# Editing a minibinder against a Chloroflexota hydrolase

The target was a hydrolase from Chloroflexota.

Target sequence: MNIFFDVDYTILGADGSMRPDTEETFQKLIADGHVVYVWSGVGIRRAEVRRLGLESYVSDIFQKPIEDYEQGLATWGVTTRPDFVIDDHPEIVRNFGGFVCSPYYWRNANDTEMQQIYRVIADVVATGGSEHDAYRSGT

Starting binder: NLTKEEIAQRLEIAELLKEAEYKVAKMKNPELKAIFSEIVEEIKEFYMENPNFSLEEGKIIVKILKLILKLIQ

Here is the predicted structure of the unmutated complex.
């Protein structure tokens, strides 16, 4: 699957910390044959992706549409349609399908959201869906 | 460490920051968008660089963020 992660409040907290297990999750998704992308409504977050040590795992980095999601792909030059979106904003996840994550605000070593995201993706591959409350099948 | 009141205020500020950033990203006027983006970014930078800010400093930040959200609408 083409898997798209938002940056702010998804992988990166307001304090600049990375959500626990992000690198491990990217590694596992790639090992399972997925393609990992990063996008943000702010713009092309290449400097942040590089600072977090994630650049080698990410196939491309896009600006994210914040409304009119399907048309927004063309508007922002997003050349790959998402199969699974991870975002704290539920409407974009409802549109493409994926996981509505809790917002990650600051360093929290006990945050397990990335582990749950990985499990949901694995369940979608195995069964076509998930019973997890954060899962959305898409429209 | 932080009291329950201080933790609750940190959460309120983080939620207001997230909302403010989202609304700024939707702004149509590029000149106003640039101004508000800069203001919100400075507040976020203060939040990151001053983890021990007082309850009174936090009240000021909340008031500023709420005003920004009102002005953007």

All structures and outcomes here are model predictions, untested by experiment.

## 1. E15→Y and Y47→M

The E15→Y, Y47→M variant was built from the starting design and was predicted to be the weaker binder. E15, on helix 1, had rested against target Y105, and Y47, on helix 2, against target A14. The variant could not be placed reliably, leaving the cause open.

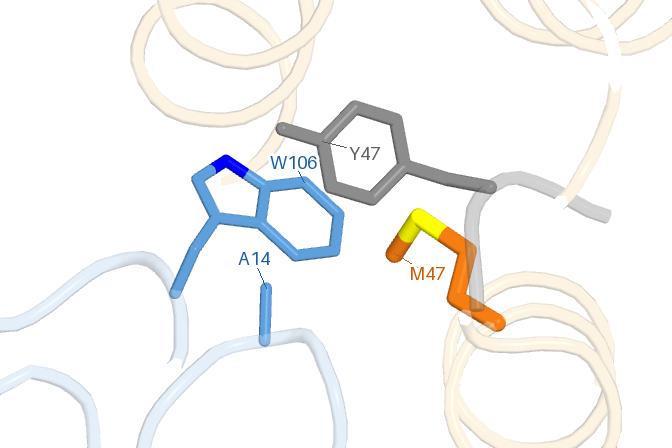
Y47→M near target A14 and W106, with the old side chain gray, the new one orange and target residues blue. These views use one predicted model apiece and draw its polar contacts as dashes; the description keeps to bonds found in a majority of the models.

## 2. R10→K and K28→R

The thing to know about R10→K with K28→R is that predicted binding stayed about level, so neither was kept. Lysine lay against target W106 as arginine had. Loop residue 28 lost its salt bridge to target E67, which suggested that this bridge was dispensable.

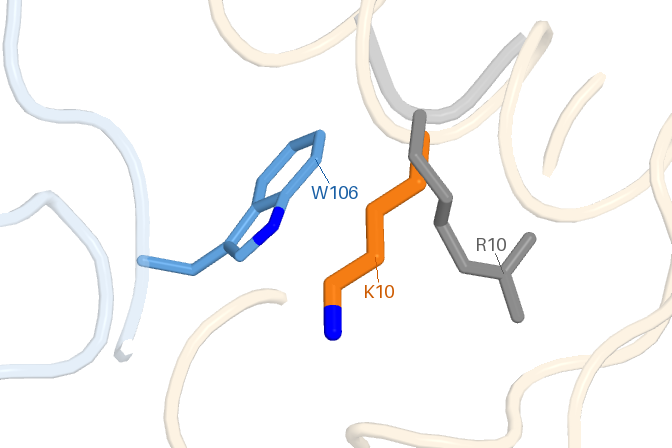
R10→K beside target W106.

## 3. A14→R

Under A14→R, predicted binding was far worse. The binder's alanine had sat against target Y105, and with arginine no dependable complex emerged. There was probably too little room for a long, charged side chain.

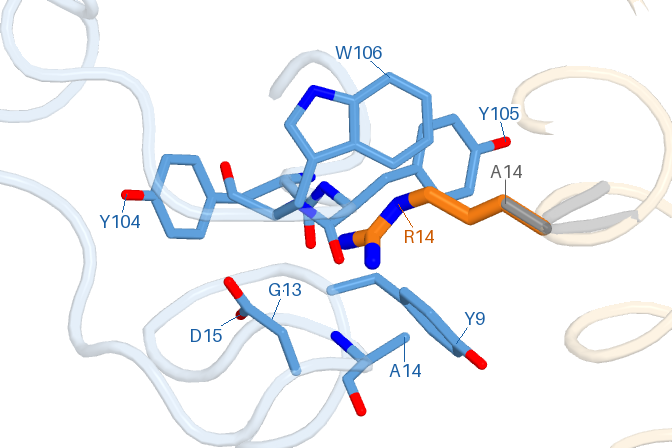
A14→R overlaid on the earlier pose, with target Y9, Y105 and W106.

## 4. R10→Y, A14→Y, K18→I and Y47→F

With R10→Y, A14→Y, K18→I and Y47→F, predicted affinity fell sharply and the binding mode became uncertain. Isoleucine could not replace the salt bridge from K18 to target D88, and tyrosine may have crowded position 14, but the edits were not separated.

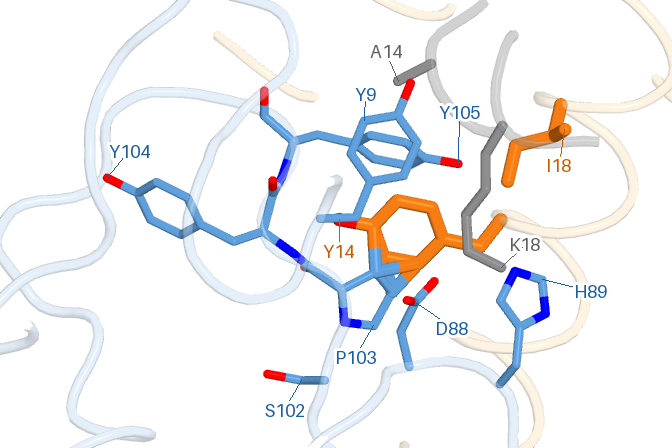
K18→I and A14→Y among target Y9, D88, H89 and Y105.

## 5. L11→A

The L11→A variant was modelled as a far weaker binder than the starting design. Leucine had touched target Y105 and W106, whereas the alanine variant found no clear pose. A methyl group was apparently too little at this point on helix 1.

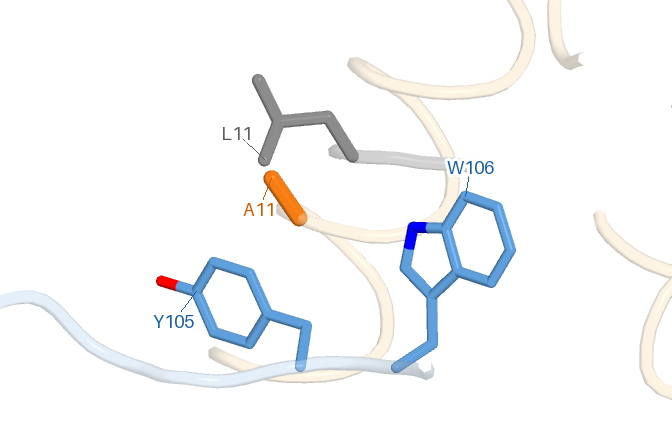
L11→A beside target Y105 and W106.

## 6. K18→R

K18→R greatly strengthened the predicted interaction, and this variant became the current lead. Arginine retained lysine's salt bridge to target D88 and its packing against Y9, P103 and Y105, while adding contact with H89 and a hydrogen bond to the D88 backbone. Its broad guanidinium group, rich in hydrogen-bond donors, plausibly suited this acidic and aromatic site. Binder A25 also reached target I66.

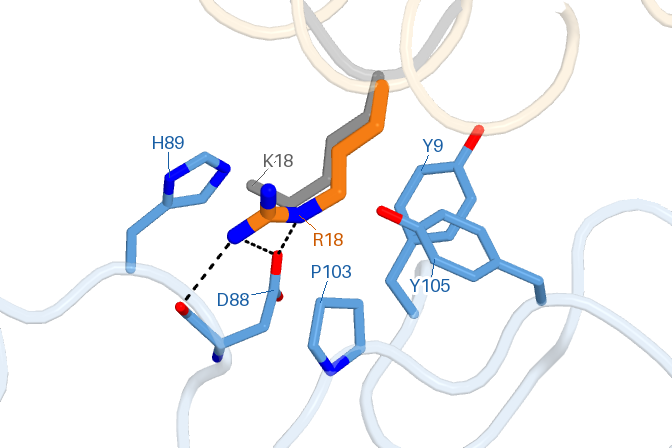
K18→R among target Y9, D88, H89, P103 and Y105.

## 7. R18→N and K59→E

Under R18→N and K59→E, computed binding was better, and both were carried forward. Asparagine gave up the salt bridge but hydrogen-bonded to target D88, H89 and Y105, so a neutral amide could apparently serve here. Position 59, on helix 3, had no lasting target contact before or after. Elsewhere, binder L2 and Y47 met target W106, K44 hydrogen-bonded to target Y9, and L11 lost its packing. Neither edit could be credited alone.

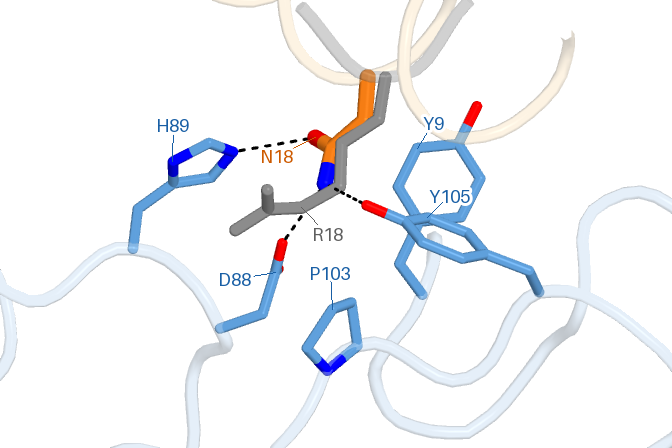
R18→N among target Y9, D88, H89, P103 and Y105.

## 8. R10→E, E15→L, A25→S and K28→E

With R10→E, E15→L, A25→S and K28→E, expected affinity dropped far below the current lead's. The old residues had contacted target W106, Y105, I66 and E67, respectively. Glutamate at 28 might have repelled target E67, but without a trustworthy pose this remained conjecture.

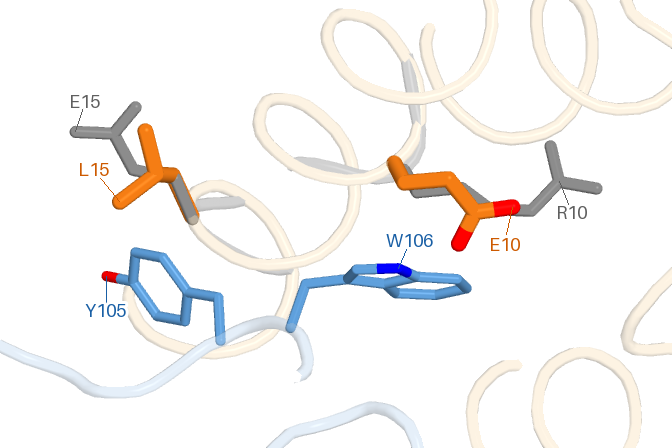
R10→E and E15→L overlaid on the earlier pose, beside target Y105 and W106.

## 9. A14→G and K26→R

The A14→G, K26→R variant was predicted to bind more strongly and became the current lead. Glycine only grazed target Y105, while arginine kept lysine's contact with target I66 and added a hydrogen bond to its backbone. Binder L11 regained target Y105, and Y47 and M48 reached target D15 and G16, although A25 left I66. The new bond, a closer fit allowed by glycine, or both may have helped.

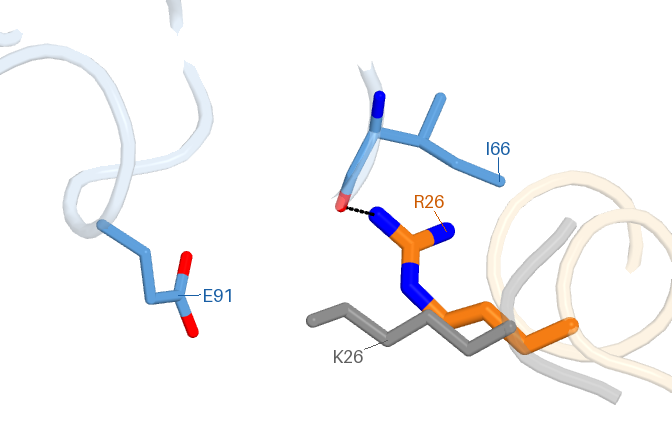
K26→R with target I66 and E91.

## 10. R10→S and E21→A

Together, R10→S and E21→A greatly weakened the predicted interaction, and no convincing complex formed. R10 had lain against target W106, and E21 had both touched and hydrogen-bonded to target Y9. The short replacements probably could not maintain these contacts.

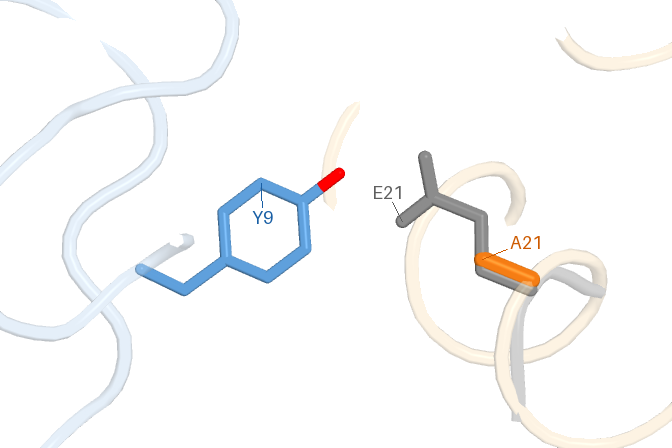
E21→A overlaid on the earlier pose, beside target Y9.

## 11. E15→D and R26→T

Under E15→D and R26→T, modelled binding was much worse, with the pose unresolved. The shorter side chains may have fallen short of target Y105 and I66, respectively. Aspartate and threonine also tend to favor helices less than the residues they replaced.

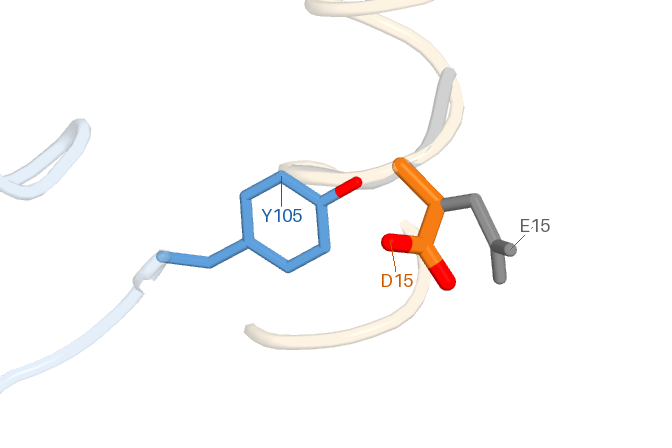
Binder E15→D overlaid on the earlier pose, beside target Y105.

## 12. E21→M and Y47→H

With E21→M and Y47→H, predicted affinity fell steeply. Methionine touched target D8 in place of the hydrogen bond and packing with Y9. The smaller histidine ring kept target W106 but lost A14 and D15. Binder K44 also lost its bond to target Y9 and approached the like-charged target R45, so several changes may have added up.

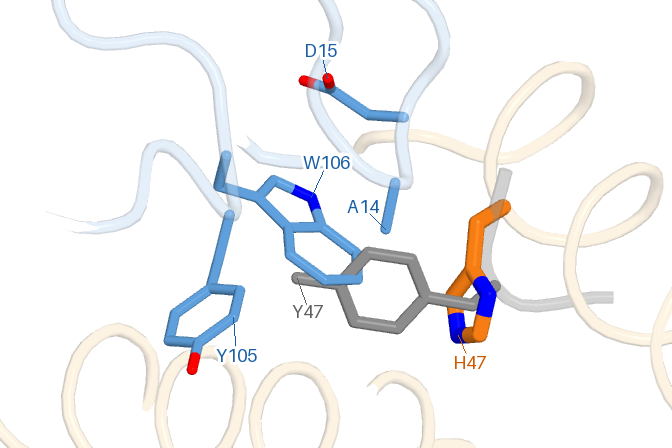
Y47→H with target A14, D15, Y105 and W106.

## 13. N18→R, A25→V, Y47→F and E56→K

The variant with N18→R, A25→V, Y47→F and E56→K was computed to be the stronger binder and became the current lead. Arginine restored the salt bridge to target D88, and valine packed against target G41 and V42, where alanine had only brushed I66. Phenylalanine kept tyrosine's contacts with target A14, D15 and W106, suggesting that the hydroxyl was unnecessary. Position 56, on helix 3, remained outside the interface.

Binder R10 and I13 made new contacts with target W106, while L2 and P51 left it. Since the edits came together, this result did not establish arginine as better than asparagine.

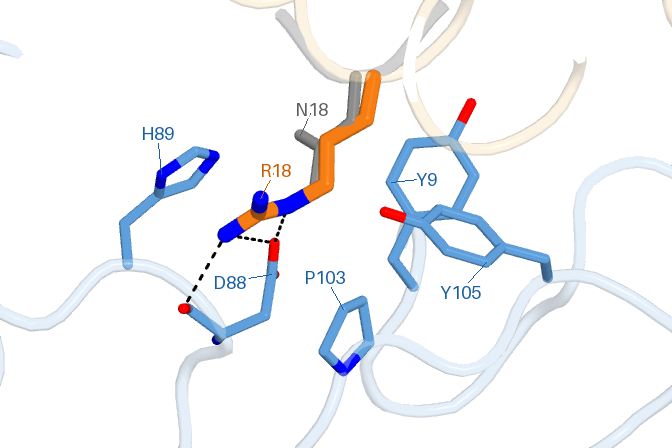
N18→R among target Y9, D88, H89, P103 and Y105.

## 14. Y22→R, F47→G, M48→V and I60→K

The combination of Y22→R, F47→G, M48→V and I60→K severely weakened the predicted interaction. Arginine stayed against target H89, gaining a hydrogen bond to it and a salt bridge to E91. However, glycine lost all of the phenylalanine's packing, and valine held target D15 but lost G16. Position 60 lay away from the target, though lysine there might have disturbed the fold. The losses seemingly outweighed the polar gains.

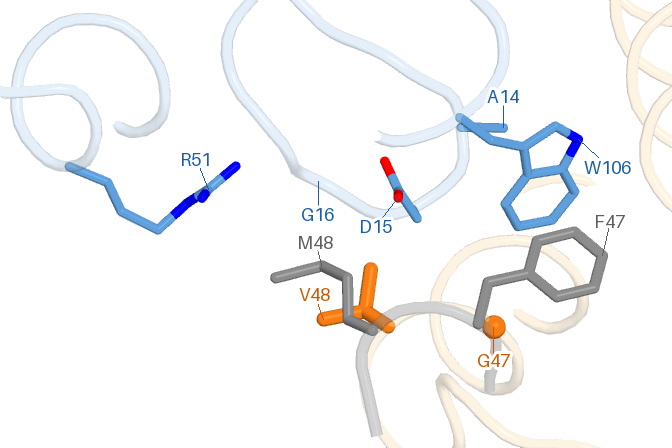
M48→V and F47→G with target A14, D15, G16 and W106.

## 15. R10→V, G14→F, E15→L and F53→M

Under R10→V, G14→F, E15→L and F53→M, expected binding was far worse, and the model could not settle on a pose. All the old residues had bordered target Y105 or W106. Crowding at 14 would fit the earlier results with arginine and tyrosine, though the other edits may have contributed.

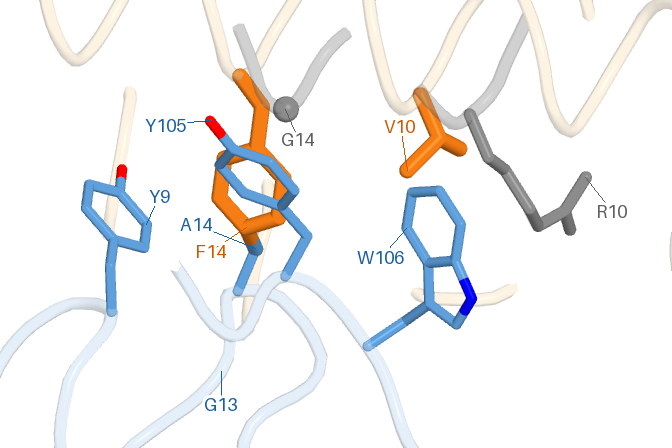
G14→F and R10→V near target Y9, Y105 and W106.

## 16. L11→Y and E21→D

With L11→Y and E21→D, predicted affinity stayed about where it was, and the current lead was retained. Tyrosine packed against target Y105 as leucine had. Aspartate preserved the hydrogen bond to target Y9 and, like glutamate, sat near the acidic target D8. New contacts from binder E15 to target Y105 and from L17 to target A14 brought no clear gain.

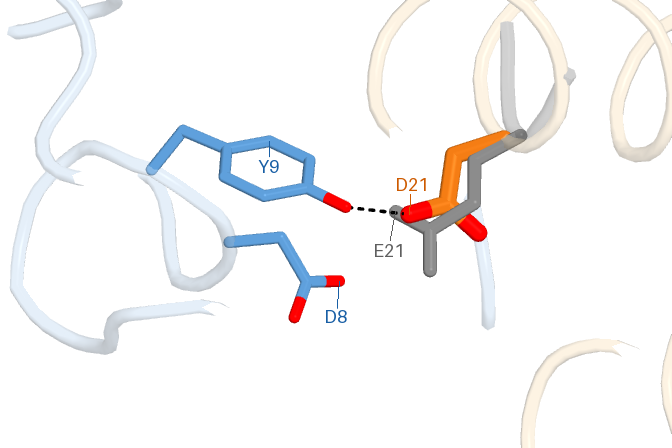
E21→D beside target D8 and Y9.

## 17. E21→I and Y22→L

The E21→I, Y22→L variant was predicted to bind more weakly than the current lead. Leucine still met target H89, but isoleucine only skimmed target D8, Y9 and V42, and R26 lost its backbone bond to target I66. Removing the like-charge pairing with D8 apparently did not repay the lost hydrogen bonds.

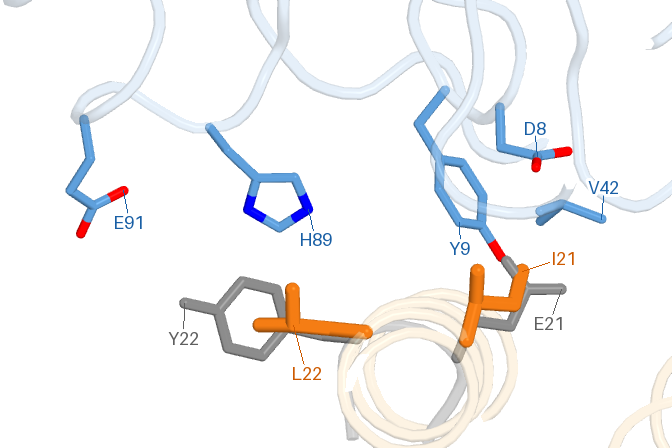
E21→I and Y22→L with target D8, Y9, V42 and H89.

## 18. L11→R

L11→R left the predicted interaction essentially unchanged and was not kept. Arginine lost leucine's packing on target Y105 and only brushed W106. That packing therefore seemed optional, and the contacts did not explain why alanine had fared so poorly here.

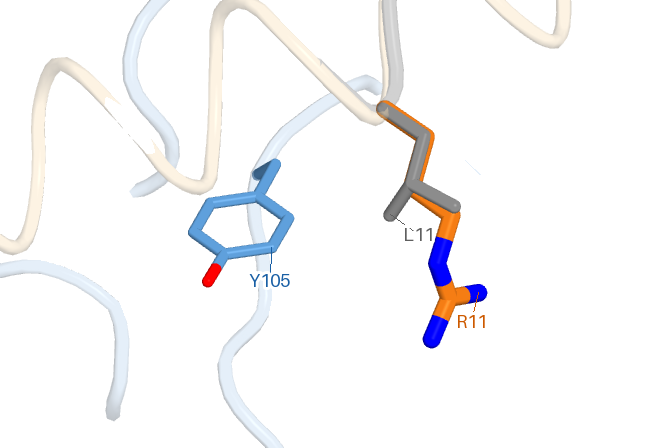
L11→R beside target Y105.

## The best design and what the predictions favored

Variant 13 was the best overall, with a confidently modelled interface and far better predicted binding than the start. It carried A14→G, K18→R, A25→V, K26→R, Y47→F, E56→K and K59→E.

Final binder: NLTKEEIAQRLEIGELLREAEYKVVRMKNPELKAIFSEIVEEIKEFFMENPNFSLKEGEIIVKILKLILKLIQ

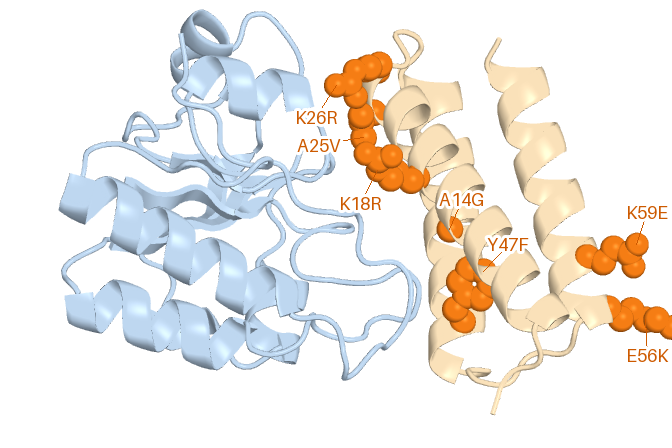
The final complex, with the target pale blue, the binder pale orange and side chains that differ from the start as orange spheres.

The predictions favored an interface carried mainly by helix 1. Position 18 suited a hydrogen-bonding side chain facing target D88 and H89: arginine gave the only isolated gain, and asparagine also served. Position 14 suited glycine or alanine, and position 11 accepted leucine, tyrosine or arginine.

Evidence elsewhere came from combined edits. It favored arginine or lysine at 10 against target W106, glutamate at 15 against Y105, and a carboxylate at 21 for Y9. Valine at 25 and arginine at 26 reached target V42 and I66, respectively. On helix 2, phenylalanine or tyrosine at 47 and methionine at 48 covered the target loop from A14 to G16.

The predictions argued most clearly against bulk at 14 and alanine at 11, and more tentatively against nonpolar residues at 21 or shrinking the side chains at 10 and 47.